Side-chain replacements in a nanobody against an Acinetobacter Rieske protein

The surface covered by this nanobody consisted mostly of loops, with a small contribution from strands, and it mixed charged and polar side chains with hydrophobic ones. It belonged to a Rieske (2Fe-2S) protein from Acinetobacter, of which the sequence used may be one domain. All structures here were computed, and every effect on binding is a prediction drawn from them rather than a measurement.

Target sequence: MQAHSLISWSSLKPLQPAYALAVNVDLMVLRLEDDDAEQVVVMYGRCQHRGALMADAHIQGDKIVCGLHGSHYIYKTGINPRYLNKNLQKFKAWGRERSGFCRFRRN

Starting nanobody: EVQLQASGGGLVQAGGSLRLSCAASRSISDLNVMGWYRQAPGKQRELVASISSSGGTYYPDSVKGRFAISRDNAENTVYLQMNSLKPEDTAVYYCNTLLWNAKQFWGQGTQVTVSS

The two are predicted to dock like this:
């Protein structure tokens, strides 16, 4: 298993989706609030409905809501609560303030 | 690849409590997400609780404040504590896991019936 650097940690603002491209995969990177046990979430960056970039989505409560069509996912898990077969893959991810990078591990 | 065994269902009066258990065939610390879903006759299966590998939980508004999901990694078991039960909570309850490769596995259901 190989870890990959995605994006500078300092460029991430809490609860603002960000785009990253790694190993030919569009990714959505979401820095969580500083008091959260999980520092960052990385998931597949394309909505299951027509492939809109999840980095352009907005956060509403526990969910990330895809653009114009309103598909939504629980951002800590990638689960689509409406459609059982439409989940987004979540990857193992972490950030290091001192190192300056958010990193992830595919699979 | 993952076998899940749900148990703990039964008949309970409105206002009562039940605790469901979901035992996994492998370490739940290696799984991405564990969850509970329910399906009433003629309705679609719906998520009622999930817990991530980091311990983050989610509940829809219909059960928030009444249901609590927890896990015991040493016993490879996830629990759903259901309090203040209502007749509309009557359903077959299924546990589920989502692996890091996004594959899903489902347990067999356990019936929960809430009488008025």
């Amino acid at each position: 298993m190989q870890a990959h650097s995605l994006i500078s940690w300092s460029s991430l603002k809490p609860l603002q989706p960000a785009y990253a491209l790694a190993v030919n995969v569009d990714l959505m990177v979401l820095r969580l609030e500083d008091d959260d046990a999980e520092q960052v979430v990385v998931m597949y960056g394309r909505c299951q409905h027509r492939g809109a970039l999840m980095a352009d989505a907005h956060i509403q409560g526990d969910k990330i809501v895809c653009g114009l069509h309103g598909s939504h996912y629980i951002y800590k898990t990638g689960i689509n609560p409406r459609y059982l077969n439409k989940n987004l893959q979540k990857f193992k991810a972490w950030g290091r303030e001192r190192s300056g990078f958010c990193r992830f591990r595919r699979n | 690849e993952v076998q899940l065994q749900a148990s703990g269902g039964g008949l309970v009066q409105a206002g009562g409590s039940l605790r469901l258990s979901c035992a996994a065939s492998r370490s739940i610390s290696d799984l991405n997400v564990m969850g509970w879903y329910r399906q009433a006759p003629g309705k679609q299966r719906e998520l009622v609780a999930s817990i991530s590998s980091s311990g983050g939980t989610y509940y829809p508004d219909s059960v928030k404040g009444r249901f609590a999901i927890s896990r015991d990694n040493a016993e490879n078991t996830v629990y759903l504590q259901m309090n203040s039960l209502k007749p509309e909570d009557t359903a077959v309850y299924y546990c589920n896991t989502l692996l890091w490769n996004a594959k899903q596995f489902w347990g067999q259901g356990t019936q929960v019936t809430v009488s008025s």

Residues are numbered sequentially along each chain, without an antibody numbering scheme. In the starting nanobody, which was the first working design, CDR1 touched target T77, while CDR2 met target E38, D62, K63 and I74. CDR3 lay along target Q89 to K92, and framework residues Y37, R45 and W106 gathered around target L84.

The first variant was N32G+Y58V. In CDR1, N32 had grazed target T77 and K90, while Y58 in CDR2 had rested against target D62, K63 and I74. Predicted affinity decreased sharply, and the nanobody could no longer be placed reliably. Losing the broad tyrosine ring was a plausible cause, although the glycine might also have loosened CDR1.

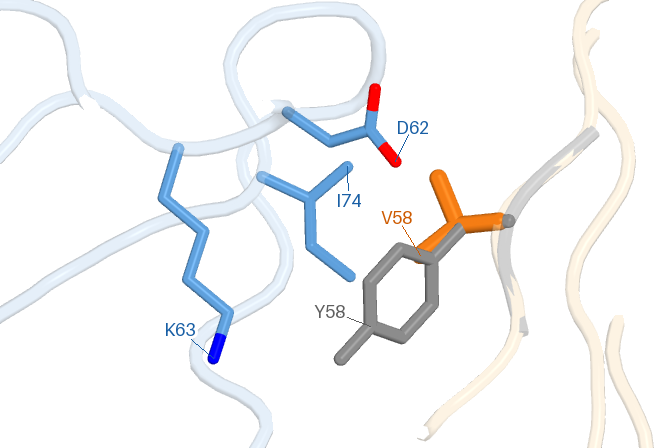
Y58V is shown with the variant laid onto the earlier pose, the old side chain in gray, the new one in orange, and target D62, K63 and I74 in blue. Each close-up shows one of several predicted models, with close polar atoms joined by dashes; the text follows the consensus of the predictions, so the two can differ.

N101D put a negative charge on a CDR3 residue that had lightly touched target Q89 and N107. This variant was predicted to bind worse. The aspartate kept only the faint contact with Q89, a difference too small to explain the result clearly.

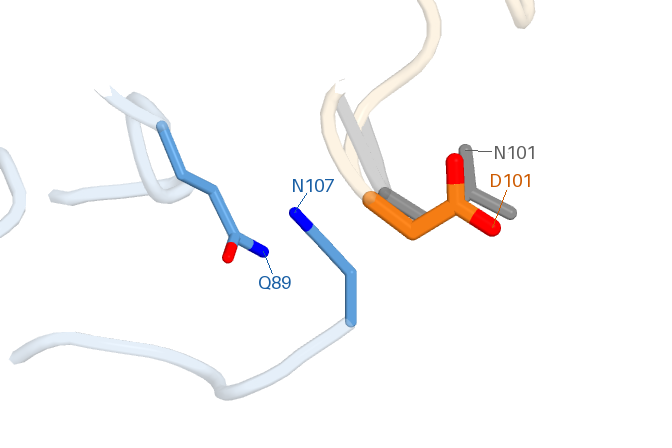
N101D is shown beside target Q89 and N107.

S52I+Y58R changed two CDR2 residues: S52 had brushed target E38, K76 and T77, and Y58 had covered target D62, K63 and I74. The pair was expected to hurt binding greatly, and no dependable pose emerged. Arginine may have been unwelcome beside the positive K63, or isoleucine may have crowded a polar spot.

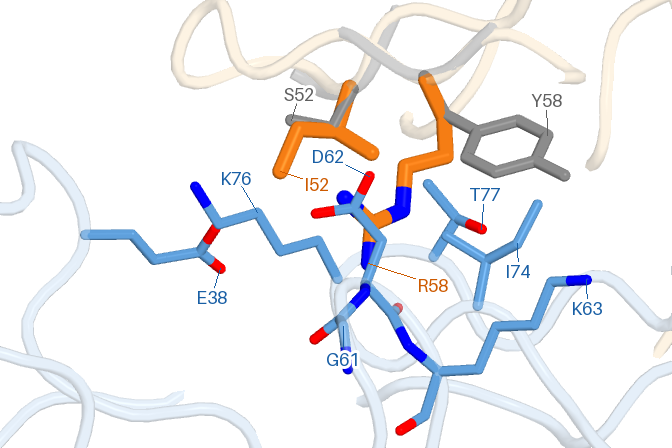
S52I+Y58R is laid onto the earlier pose near target E38, D62, K63, I74, K76 and T77.

In V33T+S50I, the CDR1 valine had leaned on target T77, and the CDR2 serine had just reached target T77 and I79. Predicted affinity was essentially unchanged, so the starting design was retained. Both new side chains packed against T77 and I79, but the added contact brought no apparent net benefit.

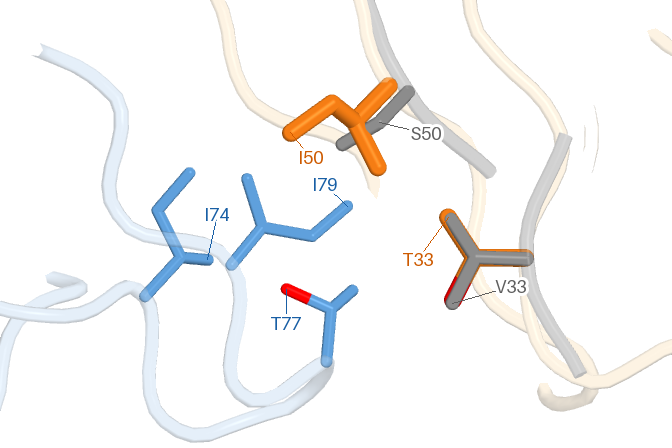
V33T+S50I is shown with target I74, T77 and I79.

L99G removed a CDR3 side chain that had made no lasting contact with the target. Predicted affinity increased, and this became the working design. The glycine made no steady contact either, but CDR1 engaged more closely: N32 hydrogen-bonded to the backbone of target T77 and lay against target K90, while V33 reached target I79. Removing bulk or freeing the backbone probably let the neighboring loop settle, which illustrates how a residue can shape an interface without touching the partner.

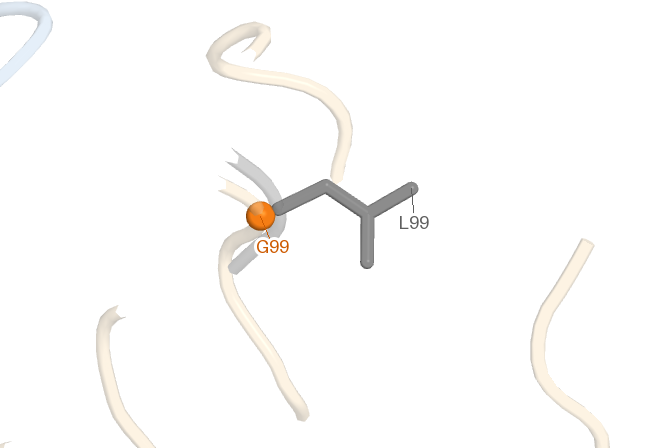
L99G is shown with no target residue near enough to draw.

L98I+N101Y altered CDR3 where L98 had rested on target N87 and N101 had skimmed target Q89. The replacements were predicted to destabilize the complex severely. I98 contacted target I79 instead, and Y101 lay against target N107 and hydrogen-bonded to its backbone, but binder N32 lost its bond to target T77. The new contacts may have come at the expense of the CDR1 fit, though neither replacement could be blamed individually.

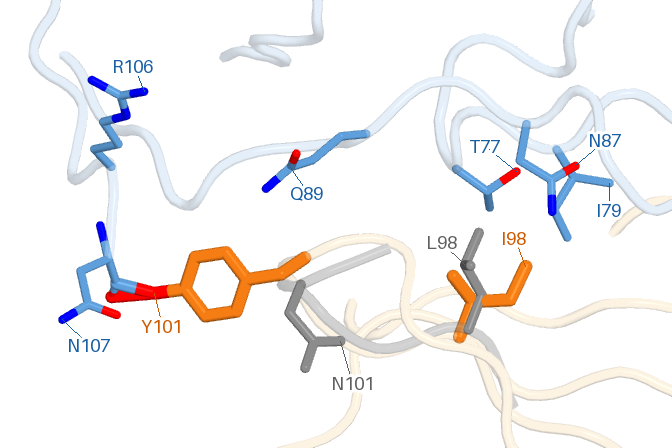
L98I+N101Y is shown among target T77, I79, N87, Q89, R106 and N107.

V33H introduced a ring where the CDR1 valine had sat against target T77 and I79. The variant was predicted to bind far worse. Histidine kept only the T77 contact, and binder L98 came away from target N87. Since threonine had been tolerated in an earlier pair, size or shape seemed a likelier problem than polarity alone.

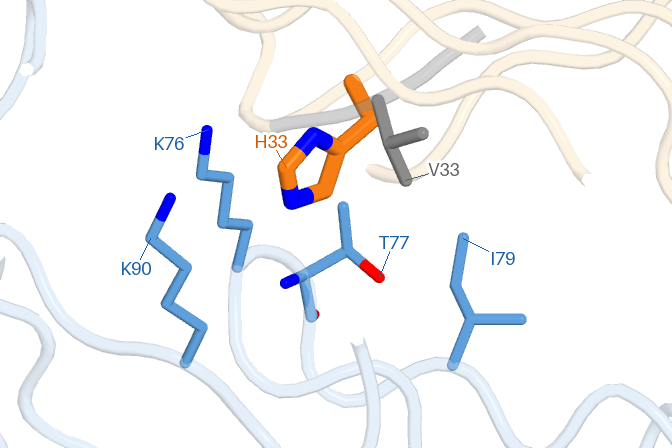
V33H is shown with target K76, T77, I79 and K90.

T57H+W100E paired two quite different positions. T57 in CDR2 had no stable target contact, whereas W100 in CDR3 had spread across target K90, F91 and K92 and made a backbone hydrogen bond to target Q89. Predicted affinity decreased. H57 only grazed target K76, and E100 scarcely reached target Q89 and N107. Binder N32 traded its earlier contacts for a bond to the backbone of target K90, while binder V33 and L47 picked up target K90 and I79, respectively. These adjustments probably could not replace the broad packing surface of tryptophan.

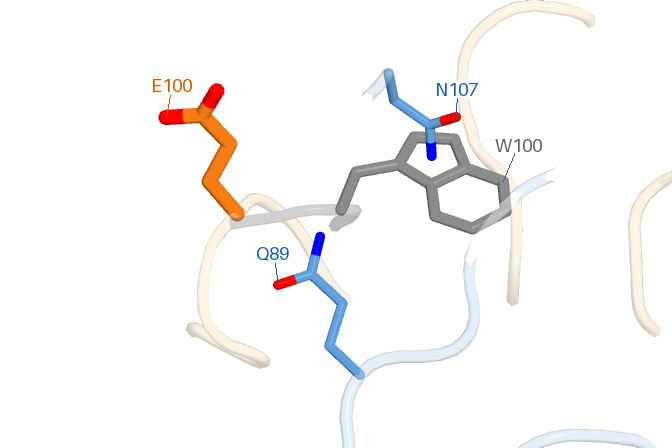
W100E is shown near target Q89 and N107, with the old binder laid onto the new pose.

Y58V was then tried alone, replacing the ring that lay on target K63 and I74 in the working design. The predicted loss of affinity was large, and the complex had no well-defined arrangement. This replacement was thus sufficient to do the damage. A short, branched valine presumably could not span the isoleucine and the hydrocarbon part of the lysine as tyrosine had.

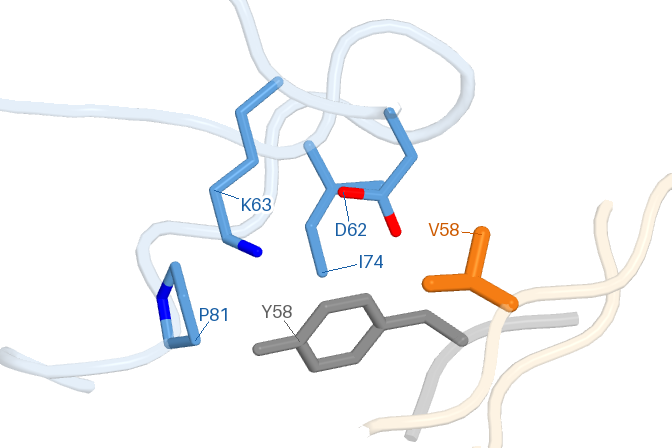
Y58V is shown beside target D62, K63, I74 and P81.

Y58D+Q104L replaced the same tyrosine on target K63 and I74, together with a CDR3 glutamine that had hydrogen-bonded to the backbone of target L84. Binding was expected to suffer heavily. No trustworthy pose remained from which to read contacts. Aspartate lacked the ring and would have brought negative charge near target D62, while the leucine's share was unknown.

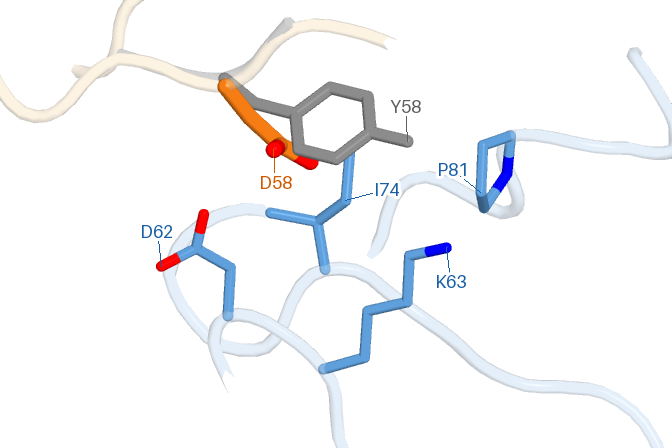
Y58D is laid onto the earlier pose beside target D62, K63, I74 and P81.

Y58R+N101H exchanged the ring covering target K63 and I74 and the asparagine that had brushed target Q89. This combination was predicted to bind much worse, again without a reliable placement. Arginine had now fared poorly alongside two different replacements, suggesting that a long side chain was no substitute for an aromatic face.

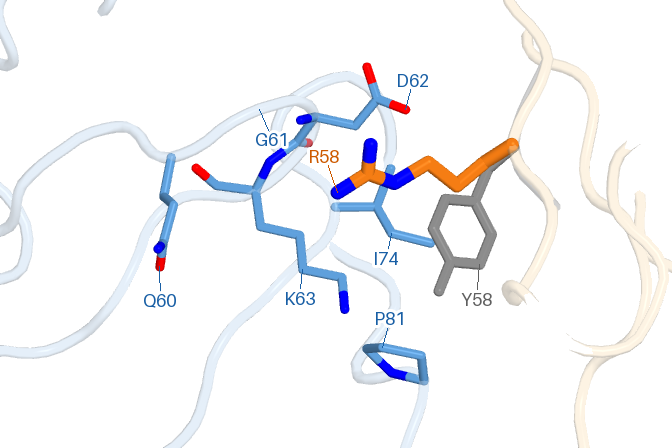
Y58R is laid onto the earlier pose near target Q60, G61, D62, K63, I74 and P81.

In S54G+L98N, the CDR2 serine had touched and hydrogen-bonded to target E38, and the CDR3 leucine had contacted target N87. A strong destabilization of the complex was predicted. G54 hardly reached E38, although binder S52 took over the hydrogen bonding, and N98 stayed against N87. Binder N32 again lost its bond to target T77. That recurring loss suggested a sensitive CDR1 fit, without showing which replacement had disturbed it.

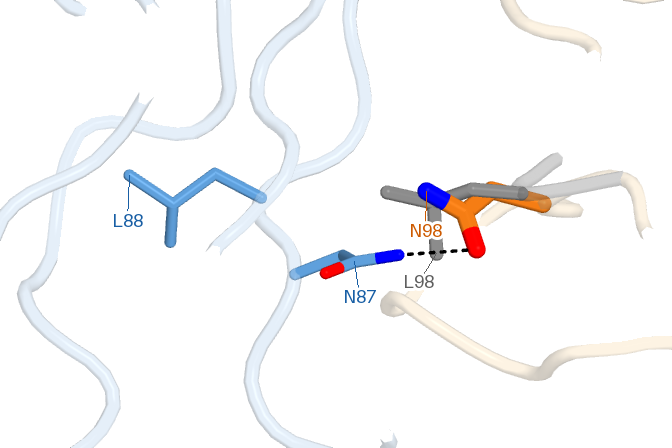
L98N is shown near target N87 and L88, with the old binder laid onto the new pose.

G56S+N101D changed a CDR2 glycine with no persistent target contact and the CDR3 asparagine at the edge of target Q89. The pair was expected to help binding, and both replacements entered the working design. S56 formed a hydrogen bond to target K76, while D101 only skimmed target Q89 and N107. A hydroxyl suits a lysine neighbor, and N101D alone had been unfavorable, so serine was a plausible source of the gain. However, that earlier test preceded L99G, and G56S was never tried alone.

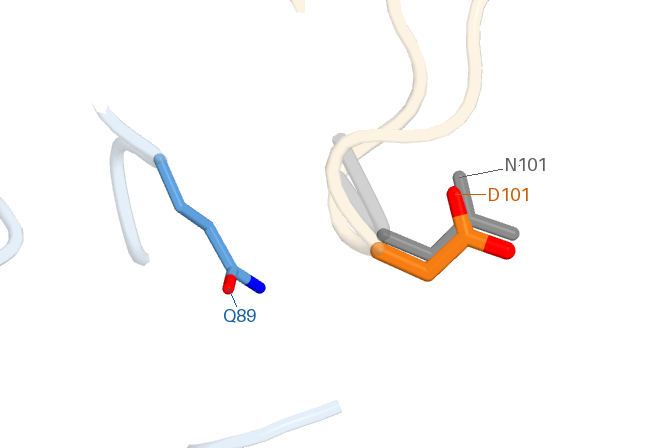
N101D is shown next to target Q89.

V33A+A102N shortened the CDR1 side chain on target T77 and I79 and lengthened the CDR3 side chain on target Q89. Together they were predicted to stabilize the complex, and both were carried forward. A33 kept the T77 contact, while binder L98 moved from target N87 to I79. N102 still lay against Q89 and added a hydrogen bond to the backbone of N87. The changes may have cooperated, with alanine leaving room for leucine at a hydrophobic spot and asparagine supplying a polar partner for the loop.

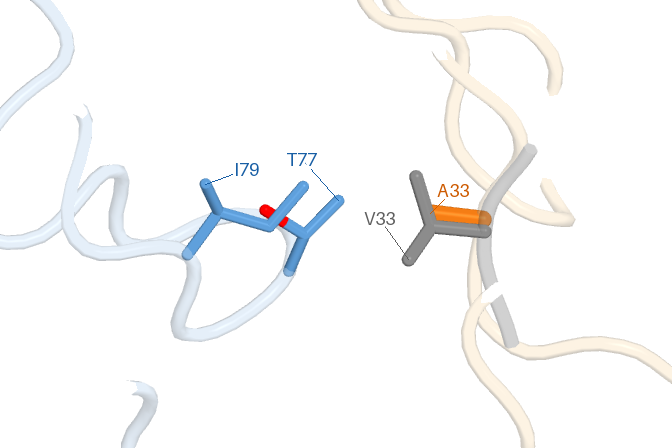
V33A is shown with target T77 and I79.

Q104V replaced the CDR3 amide that had bonded to the backbone of target L84. Predicted affinity stayed about level, and the working design kept its glutamine. Valine lost the bond and only grazed target N87. That bond probably contributed little net stability, as often happens when water can satisfy the same groups.

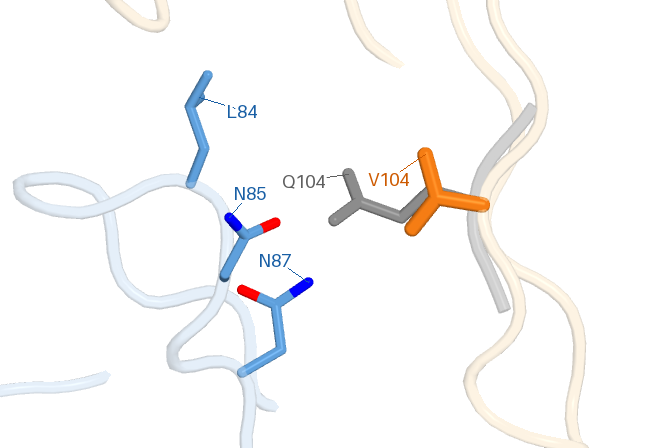
Q104V is shown beside target L84, N85 and N87.

D30E+N32Q lengthened two CDR1 side chains by one carbon each. D30 had formed a salt bridge with target K92, and N32 had bonded to the backbone of target T77 while resting on target K90. The variant was predicted to bind worse. Yet E30 kept the salt bridge, and Q32 kept the old contacts while adding bonds to the backbones of target L88 and K90. Binder S52 also met target K76, and binder L98 returned from target I79 to N87. The contacts did not readily explain the decline, although longer side chains can cost more to hold still.

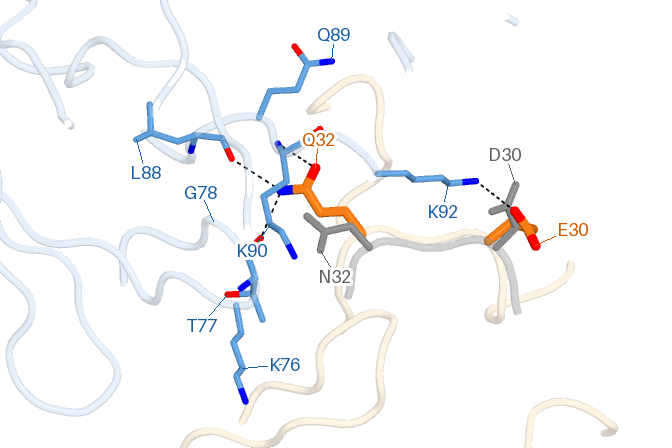
D30E+N32Q is shown among target K76, T77, L88, Q89, K90 and K92.

S54H+S56Y put rings in place of two CDR2 serines. S54 had hydrogen-bonded to target E38, and S56 by this stage simply rested against target K76. There was no appreciable change in predicted affinity, and the pair was not adopted. H54 touched E38 without the bond, while Y56 stayed on K76 and bonded to target D62, so a loss and a gain may have offset each other.

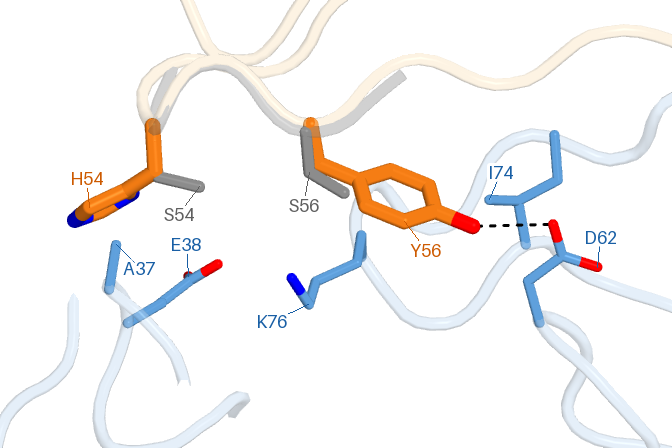
S54H+S56Y is shown with target A37, E38, D62, I74 and K76.

The best design overall carried V33A+G56S+L99G+N101D+A102N. It was predicted to bind far better than the starting nanobody, and its interface was modeled with confidence.

Final nanobody: EVQLQASGGGLVQAGGSLRLSCAASRSISDLNAMGWYRQAPGKQRELVASISSSGSTYYPDSVKGRFAISRDNAENTVYLQMNSLKPEDTAVYYCNTLGWDNKQFWGQGTQVTVSS

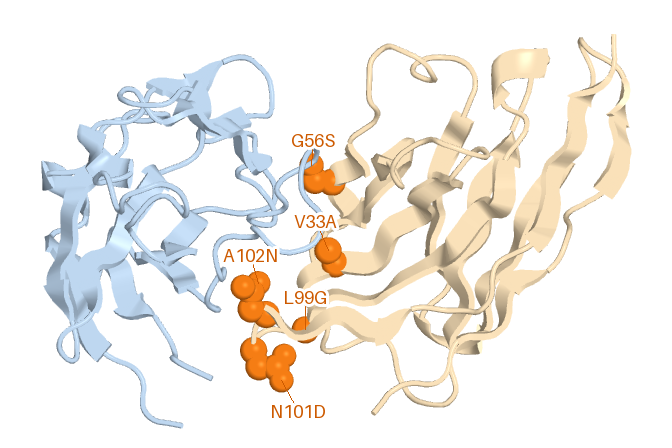
The whole final complex is shown with the target in pale blue, the binder in pale orange, and the side chains that differ from the start as orange spheres.

Against this target, the predictions favored two aromatic anchors on the binder: Y58 over target D62, K63, I74 and P81, and, on less direct evidence, W100 across target K90 to K92. Around them, the favored design used short polar side chains, with D30 paired to target K92, S54 and S56 at target E38 and K76, and N32 and N102 bonded to the target backbone at T77 and N87. It also had glycine at binder position 99, a small residue at 33, and L98 against target I79. Framework Y37, R45 and W106 enclosed target L84 and L47 met target P81, although none of these was varied.

The predictions argued against removing the ring at binder position 58 or placing a bulky histidine at 33. Paired replacements also cautioned against glutamate at 100, replacing L98, or lengthening 30 and 32 together. Position 104 tolerated valine, and 54 and 56 jointly tolerated rings. Overall, the models favored keeping the anchors and the fit of CDR1 against target T77 over simply adding contacts.